User: Here is the target, a FecR domain-containing protein from Sphingosinicellaceae: MASGPGLAGIATVKRVTGSAAIERNKKPLPVVAGTKLETGDLLSTGKDGRISVTFIDDSRFSVGPGSRIRLTRFDFDDATHKGTSNTQVEKGALAVVSGQIAHENPKGMTVQTPTSVLGVRGTRFVVTVK

And here is the starting minibinder, 67 residues long: MSITIKPFKKDGKPYVRIYIDDEIIAIIQYEEFADAEVYIEFDGKKYRILIYLDENGELKAKLEEID

The predicted pose of the binder on its target:
């Protein structure tokens, strides 16, 4: 049981600058390098804030200023590199460097905005929502 | 009500902007070693965008609706 609800981190915060917040079950978490993230966590940034995150499949997120991002789903099998992930961008900007999930299945990693669902294969991309 | 794709360069690197109804929803950085493929669900329809370099080295995008 490599991961279960509330017990294993799916990602680690690598860097935080400016104003930022992380919430789990509507409770704040430490917003510092080393903080472990879980499915369902909400990341938000102010106008000067940024959060960098590395996932266990080696994908990397960079949360830009003025953002509100929820890690709605993340399942990854380290042995097969198969998995799924979904991230909701409510507003702001999210930059992504794809990891093993997207490498194995281009539709396995998706980003959801209020109007669309995006799946991007094998590249770096930024999603923006006003 | 439409998807528009506009290539551009910044600092010598190639990018593609993707719009829905004249609002930017994504910016994709093209990497020379792999074509990019973008899947979009919007308004109950599914689309595929292939981003590639043509024979003249110019960044292009091909949009198709998929079922």

Where do they meet?

Model: Mainly along the target's T113 to K130, two strands joined by a loop at G122 and T123. Binder strand 3 makes backbone hydrogen bonds with target R124, V126 and T128, while strand 4 does so with V117, G119 and R121. Every structure and binding effect here is computed, not measured. Residues numbered 90 or above belong to the target, and each mutant is compared with the parent sequence, the best design so far.

User: Say we engineer E41F into the binder. Is the prediction a gain, a loss, or no real change in binding?

Model: A predicted loss, so the parent sequence stays. E41, on strand 4, pairs backbone to backbone with target V117. Phenylalanine could in principle keep that bond, but the mutant cannot be placed reliably, leaving the cause unclear.

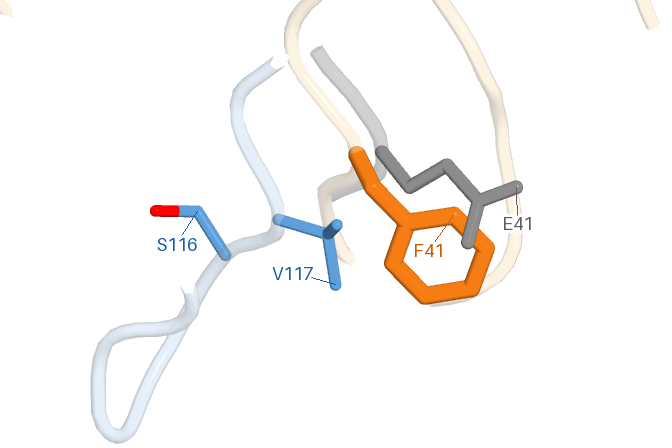
E41F laid onto the parent's pose near target S116 and V117, with the old side chain gray, the new one orange and target residues blue. The close-ups each come from a single predicted structure, whose polar contacts are dashed; the text goes by what most predictions agree on, which may be fewer bonds.

User: Is I20S+Y39Q likely to make the binder stickier toward the target?

Model: No, it is predicted to be less sticky and is dropped. I20, on strand 2, only grazes target S116, while Y39, on strand 4, rests against P106 and K107 and pairs with G119. The mutant's pose is uncertain. Losing the aromatic ring or weakening the binder's own hydrophobic packing could each matter.

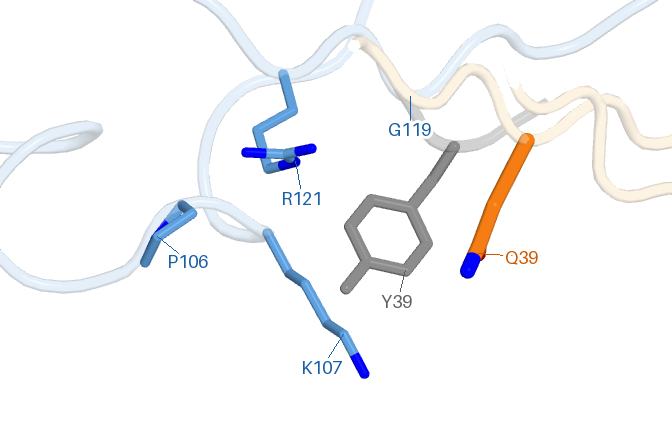
Y39Q beside target P106, K107, G119 and R121.

User: Can you tell me whether P14K+F42H improves or worsens predicted binding?

Model: It improves it in the prediction, and this becomes the parent sequence. Position 14, on strand 2, has no lasting target contact either way. On strand 4, F42 leans against target T115, whereas H42 hydrogen-bonds to its backbone. A polar ring may suit this loop, although P14K could contribute through the binder's fold.

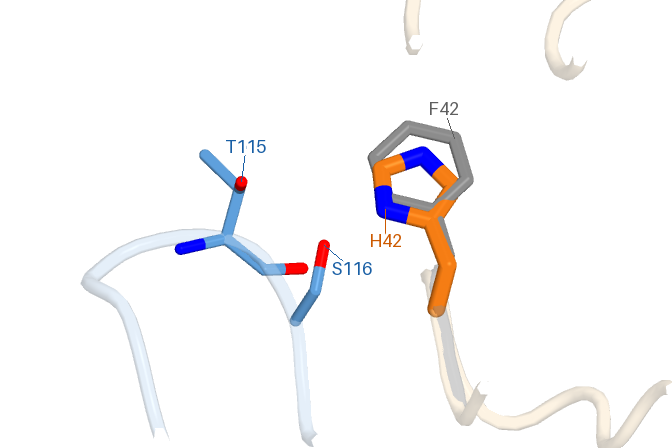
F42H beside target T115 and S116.

User: Say we introduce I20V+A26S. Gain, loss, or no real change?

Model: A computed loss, so neither edit is kept. V20 brushes target S116 just as I20 does. On strand 3, A26 lightly meets L118 and V126 through T128, while S26 hydrogen-bonds to the V126 backbone. Binder A36 also loses its packing against T123. The new bond may not repay putting a hydroxyl among hydrophobic residues, but the smaller residue at 20 could also be responsible.

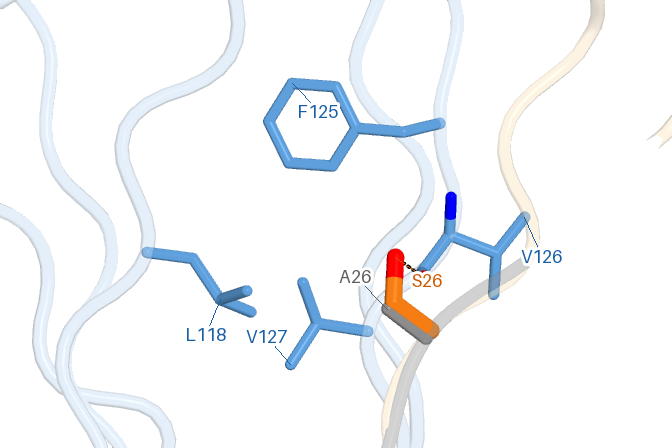
A26S among target L118, F125, V126 and V127.

User: Is L63I likely to make the binder stickier?

Model: No, it is expected to be less sticky, and L63 stays. Neither side chain, on strand 6, keeps up any contact with the target, so the interface offers no explanation.

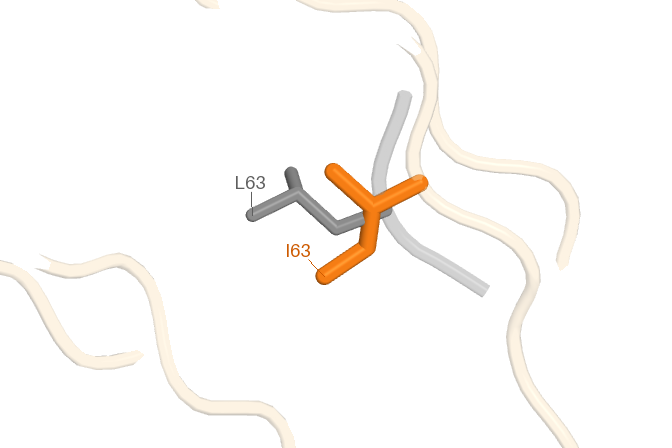
L63I, with no target residue near enough to draw.

User: Does D35E+A36I improve or worsen binding?

Model: It worsens predicted binding and is set aside. In the parent sequence, loop residue D35 forms a salt bridge with target R121, and A36, on strand 4, sits against T123. The mutant has no dependable pose. Both edits add bulk, which might crowd the target's loop.

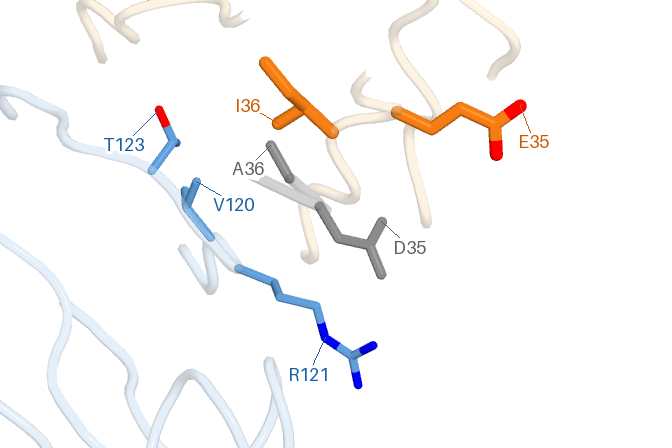
D35E+A36I near target V120, R121 and T123.

User: Say we build I24L+E41L. Gain, loss, or no real change?

Model: A large predicted loss, and the parent sequence stands. I24, on strand 3, bonds to target T128 through a backbone hydrogen bond, and E41 pairs with V117. The new contacts cannot be trusted. This is another loss with a hydrophobic residue at 41, though I24L may share the blame.

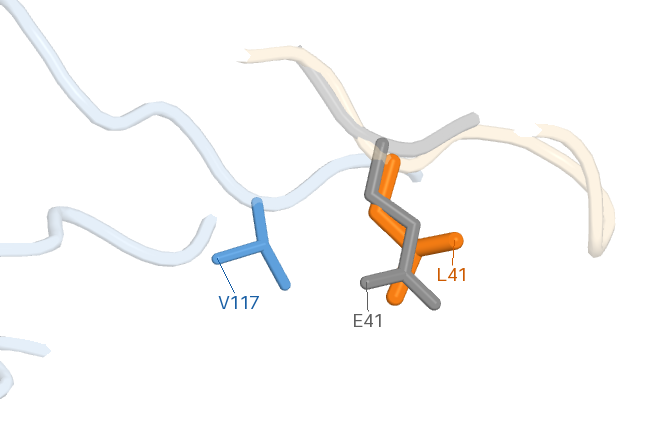
E41L beside target V117.

User: Is A26L+E31D likely to make the binder stickier?

Model: Yes, it is predicted to be much stickier, and both edits enter the parent sequence. Where A26 makes only glancing contacts, L26 reaches target V120 and F125, plausibly filling hydrophobic space. In the loop, E31's salt bridge with R124 gives way to a hydrogen bond from the shorter D31 to T123.

The neighbors shift too. Binder D22 and E23 gain backbone bonds with K130, and I24 settles against T113. The I24 bond to T128 goes, as do the Q29 and A36 contacts with T123. This mutant alone cannot divide the credit.

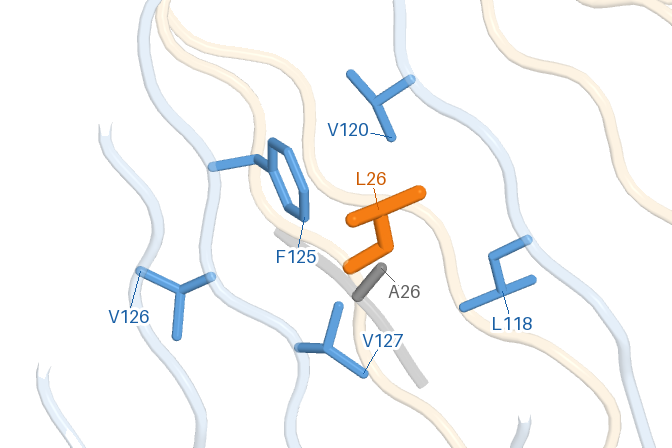
A26L among target L118, V120, F125, V126 and V127.

User: Can you tell me whether E37T improves or worsens binding?

Model: It worsens it in the model, so E37 stays. On strand 4, E37 holds target R121 by backbone pairing, side-chain packing and a salt bridge. Threonine keeps only the pairing, which suggests that glutamate's length and charge matter here.

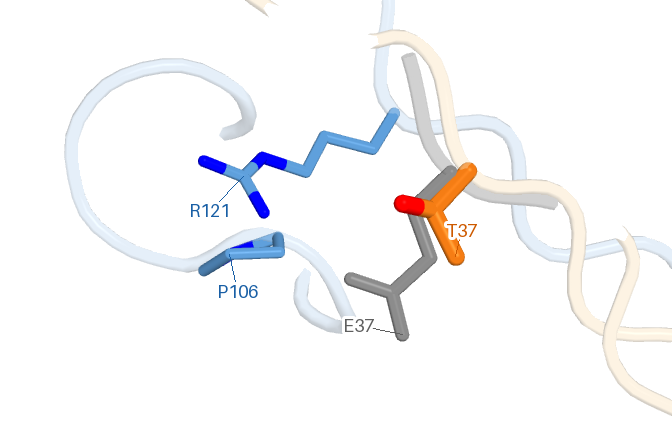
E37T near target P106 and R121.

User: Say we make I25L+I28Q. Gain, loss, or no real change?

Model: A large computed loss, and the pair is discarded. Both lie on strand 3. Position 25 keeps its backbone pairing with target T128, but I28's packing against V120 becomes a loose brush of Q28 past V120, F125 and their neighbors. A polar amide on this hydrophobic patch is the likelier culprit, though it is not isolated.

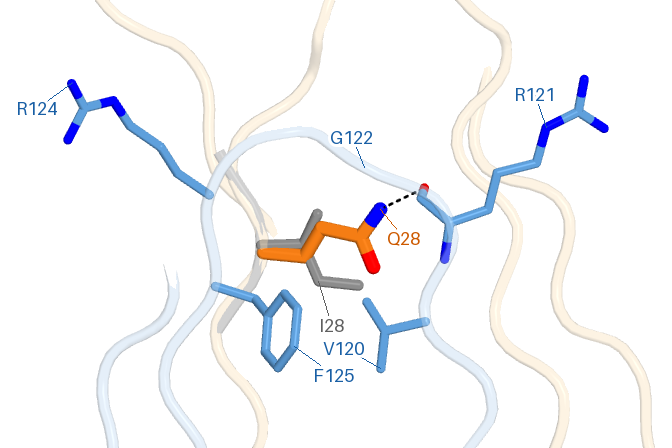
I28Q near target V120, R121, G122, R124 and F125.

User: Is I25Y+V38S likely to make the binder stickier?

Model: No, it is predicted to be far less sticky and is not carried forward. Y25 still pairs with target T128. On strand 4, V38 skims G119 and V120, whereas S38 hydrogen-bonds to the R121 backbone, and binder E37 loses its own pairing there. Serine may disturb the strand pairing, though the bulkier tyrosine could also cost something.

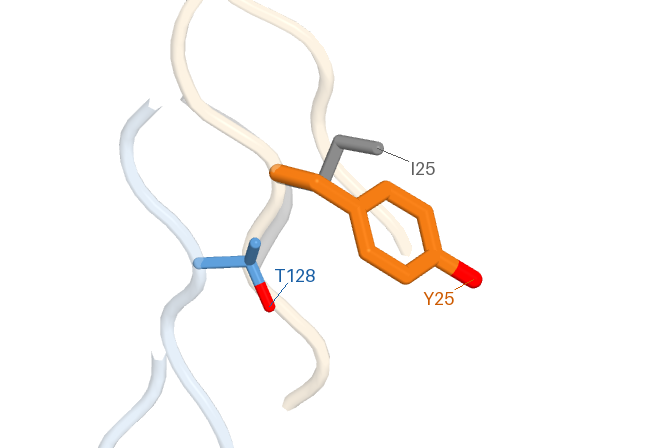
I25Y beside target T128.

User: Does I24M+V38F improve or worsen binding?

Model: It greatly worsens predicted binding, leaving the parent sequence unchanged. I24 lies against target T113, and V38 sits lightly by G119 and V120. No reliable pose emerges for the mutant. Both edits remove beta-branched residues, which favor strands, and phenylalanine may be too large, but these are guesses.

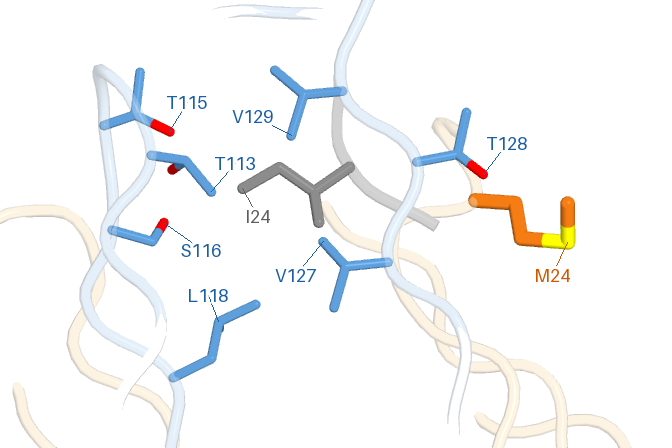
I24M laid onto the parent's pose near target T113, T115, L118 and V127.

User: Say we put in E23R. Gain, loss, or no real change?

Model: No real change is predicted, and E23 stays. This strand 3 position pairs with the backbone of target K130 either way. Arginine adds packing against P114 and another hydrogen bond to K130 without a net benefit. Charge seems to matter little here.

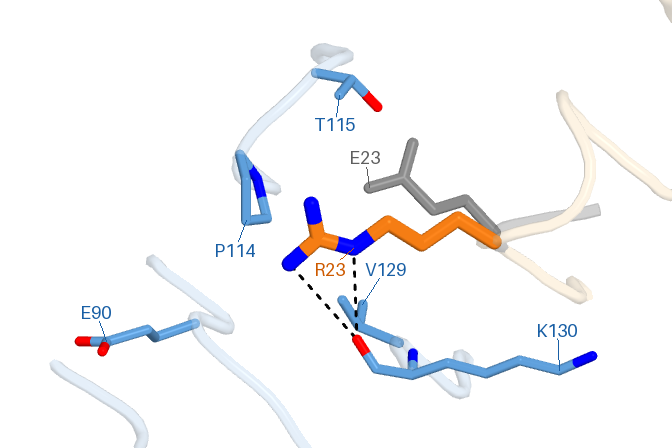
E23R near target E90, P114, T115, V129 and K130.

User: Is A36N likely to make the binder stickier?

Model: Yes, it is expected to be stickier, and it joins the parent sequence. A36 hardly reaches target R121, whereas N36 pairs with its backbone, and binder D35 now rests against R121 too. Since the new bond uses the main chain, asparagine may help by adjusting the local shape where the loop enters strand 4.

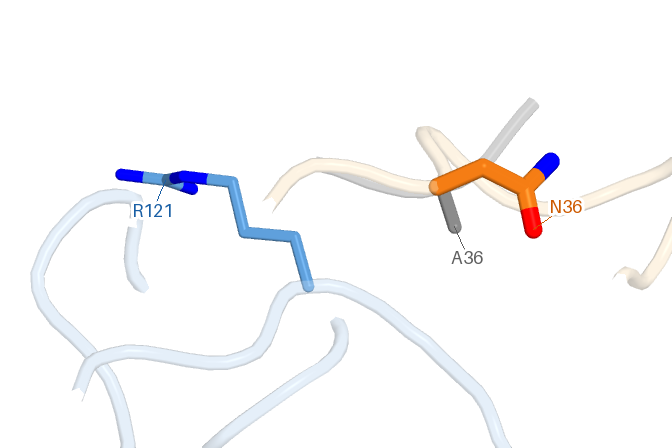
A36N beside target R121.

User: Can you tell me whether T4I+A34V improves or worsens binding?

Model: Neither; it looks neutral in the prediction and is not adopted. Position 4, on strand 1, makes no sustained target contact. In the loop, V34 still grazes target G122 and T123 but, unlike A34, misses R121. Binder N36 loses its pairing with R121, so that bond alone may not explain asparagine's advantage.

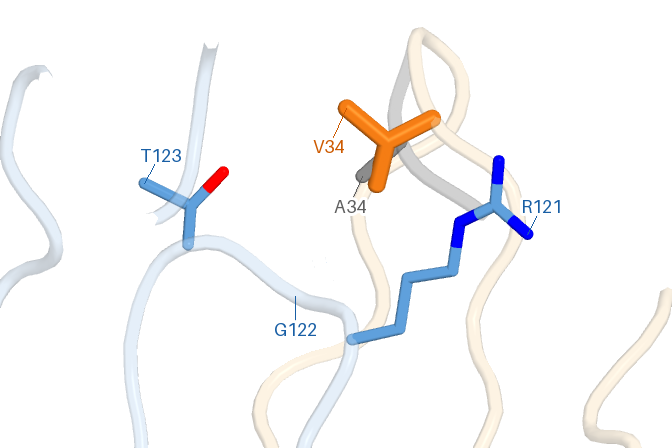
A34V near target R121, G122 and T123.

User: Say we engineer L26A+N36I. Gain, loss, or no real change?

Model: A large predicted loss, so both are rejected. A26 gives up leucine's packing against target V120 and F125, and I36 trades the R121 pairing for faint contacts. The K130 backbone bonds and I24's contact with T113 vanish, while I24 bonds to T128 again, Q29 to T123, and V38 presses against V120. This largely undoes the rearrangement seen with A26L+E31D although D31 remains, pointing to L26 as its likely source. N36I may add to the loss.

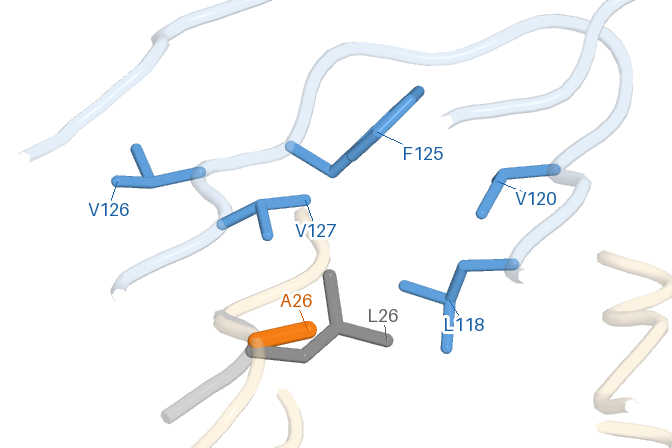
L26A among target L118, V120, F125, V126 and V127.

User: Which design comes out best?

Model: The one carrying P14K+A26L+E31D+A36N+F42H: MSITIKPFKKDGKKYVRIYIDDEIILIIQYDEFADNEVYIEHDGKKYRILIYLDENGELKAKLEEID

It is predicted to bind far better than the start, and its modelled interface is confident.

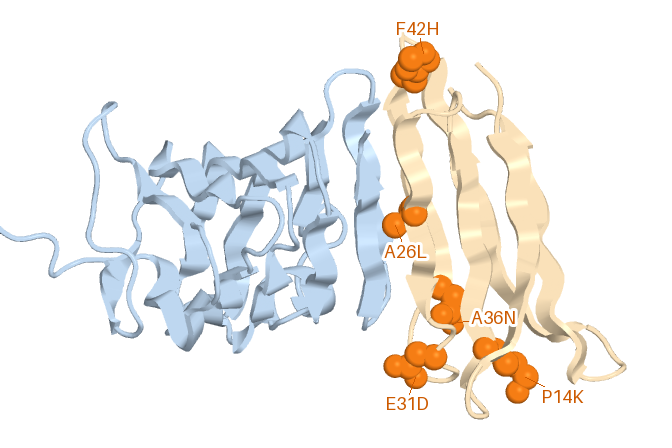
The final complex, with the target pale blue, the binder pale orange and side chains that differ from the start as orange spheres.

User: So what does this target want from a binder?

Model: The predictions favor two strands pairing with its backbone: binder positions 23, 25, 27 and 29 along target K130, T128, V126 and R124, and positions 36, 37, 39 and 41 along R121, G119 and V117. Between them they favor hydrophobic side chains, with L26 and I28 against V120 and F125, I40 against L118, and I24 against T113.

Around the edge they favor polar residues. The clearest evidence supports E37 and N36 at target R121. D31 at T123 and H42 at T115 and S116 also fit, but each arrives with another edit.

They argue against shortening and neutralizing E37 or making position 41 hydrophobic. From paired edits, and so less surely, they disfavor polar residues at 26, 28 or 38, alanine at 26, isoleucine at 36, and replacing I24, I25, V38 or Y39. An extra hydrogen bond does not guarantee a predicted gain, and even an edit away from the interface, such as L63I, can carry a cost.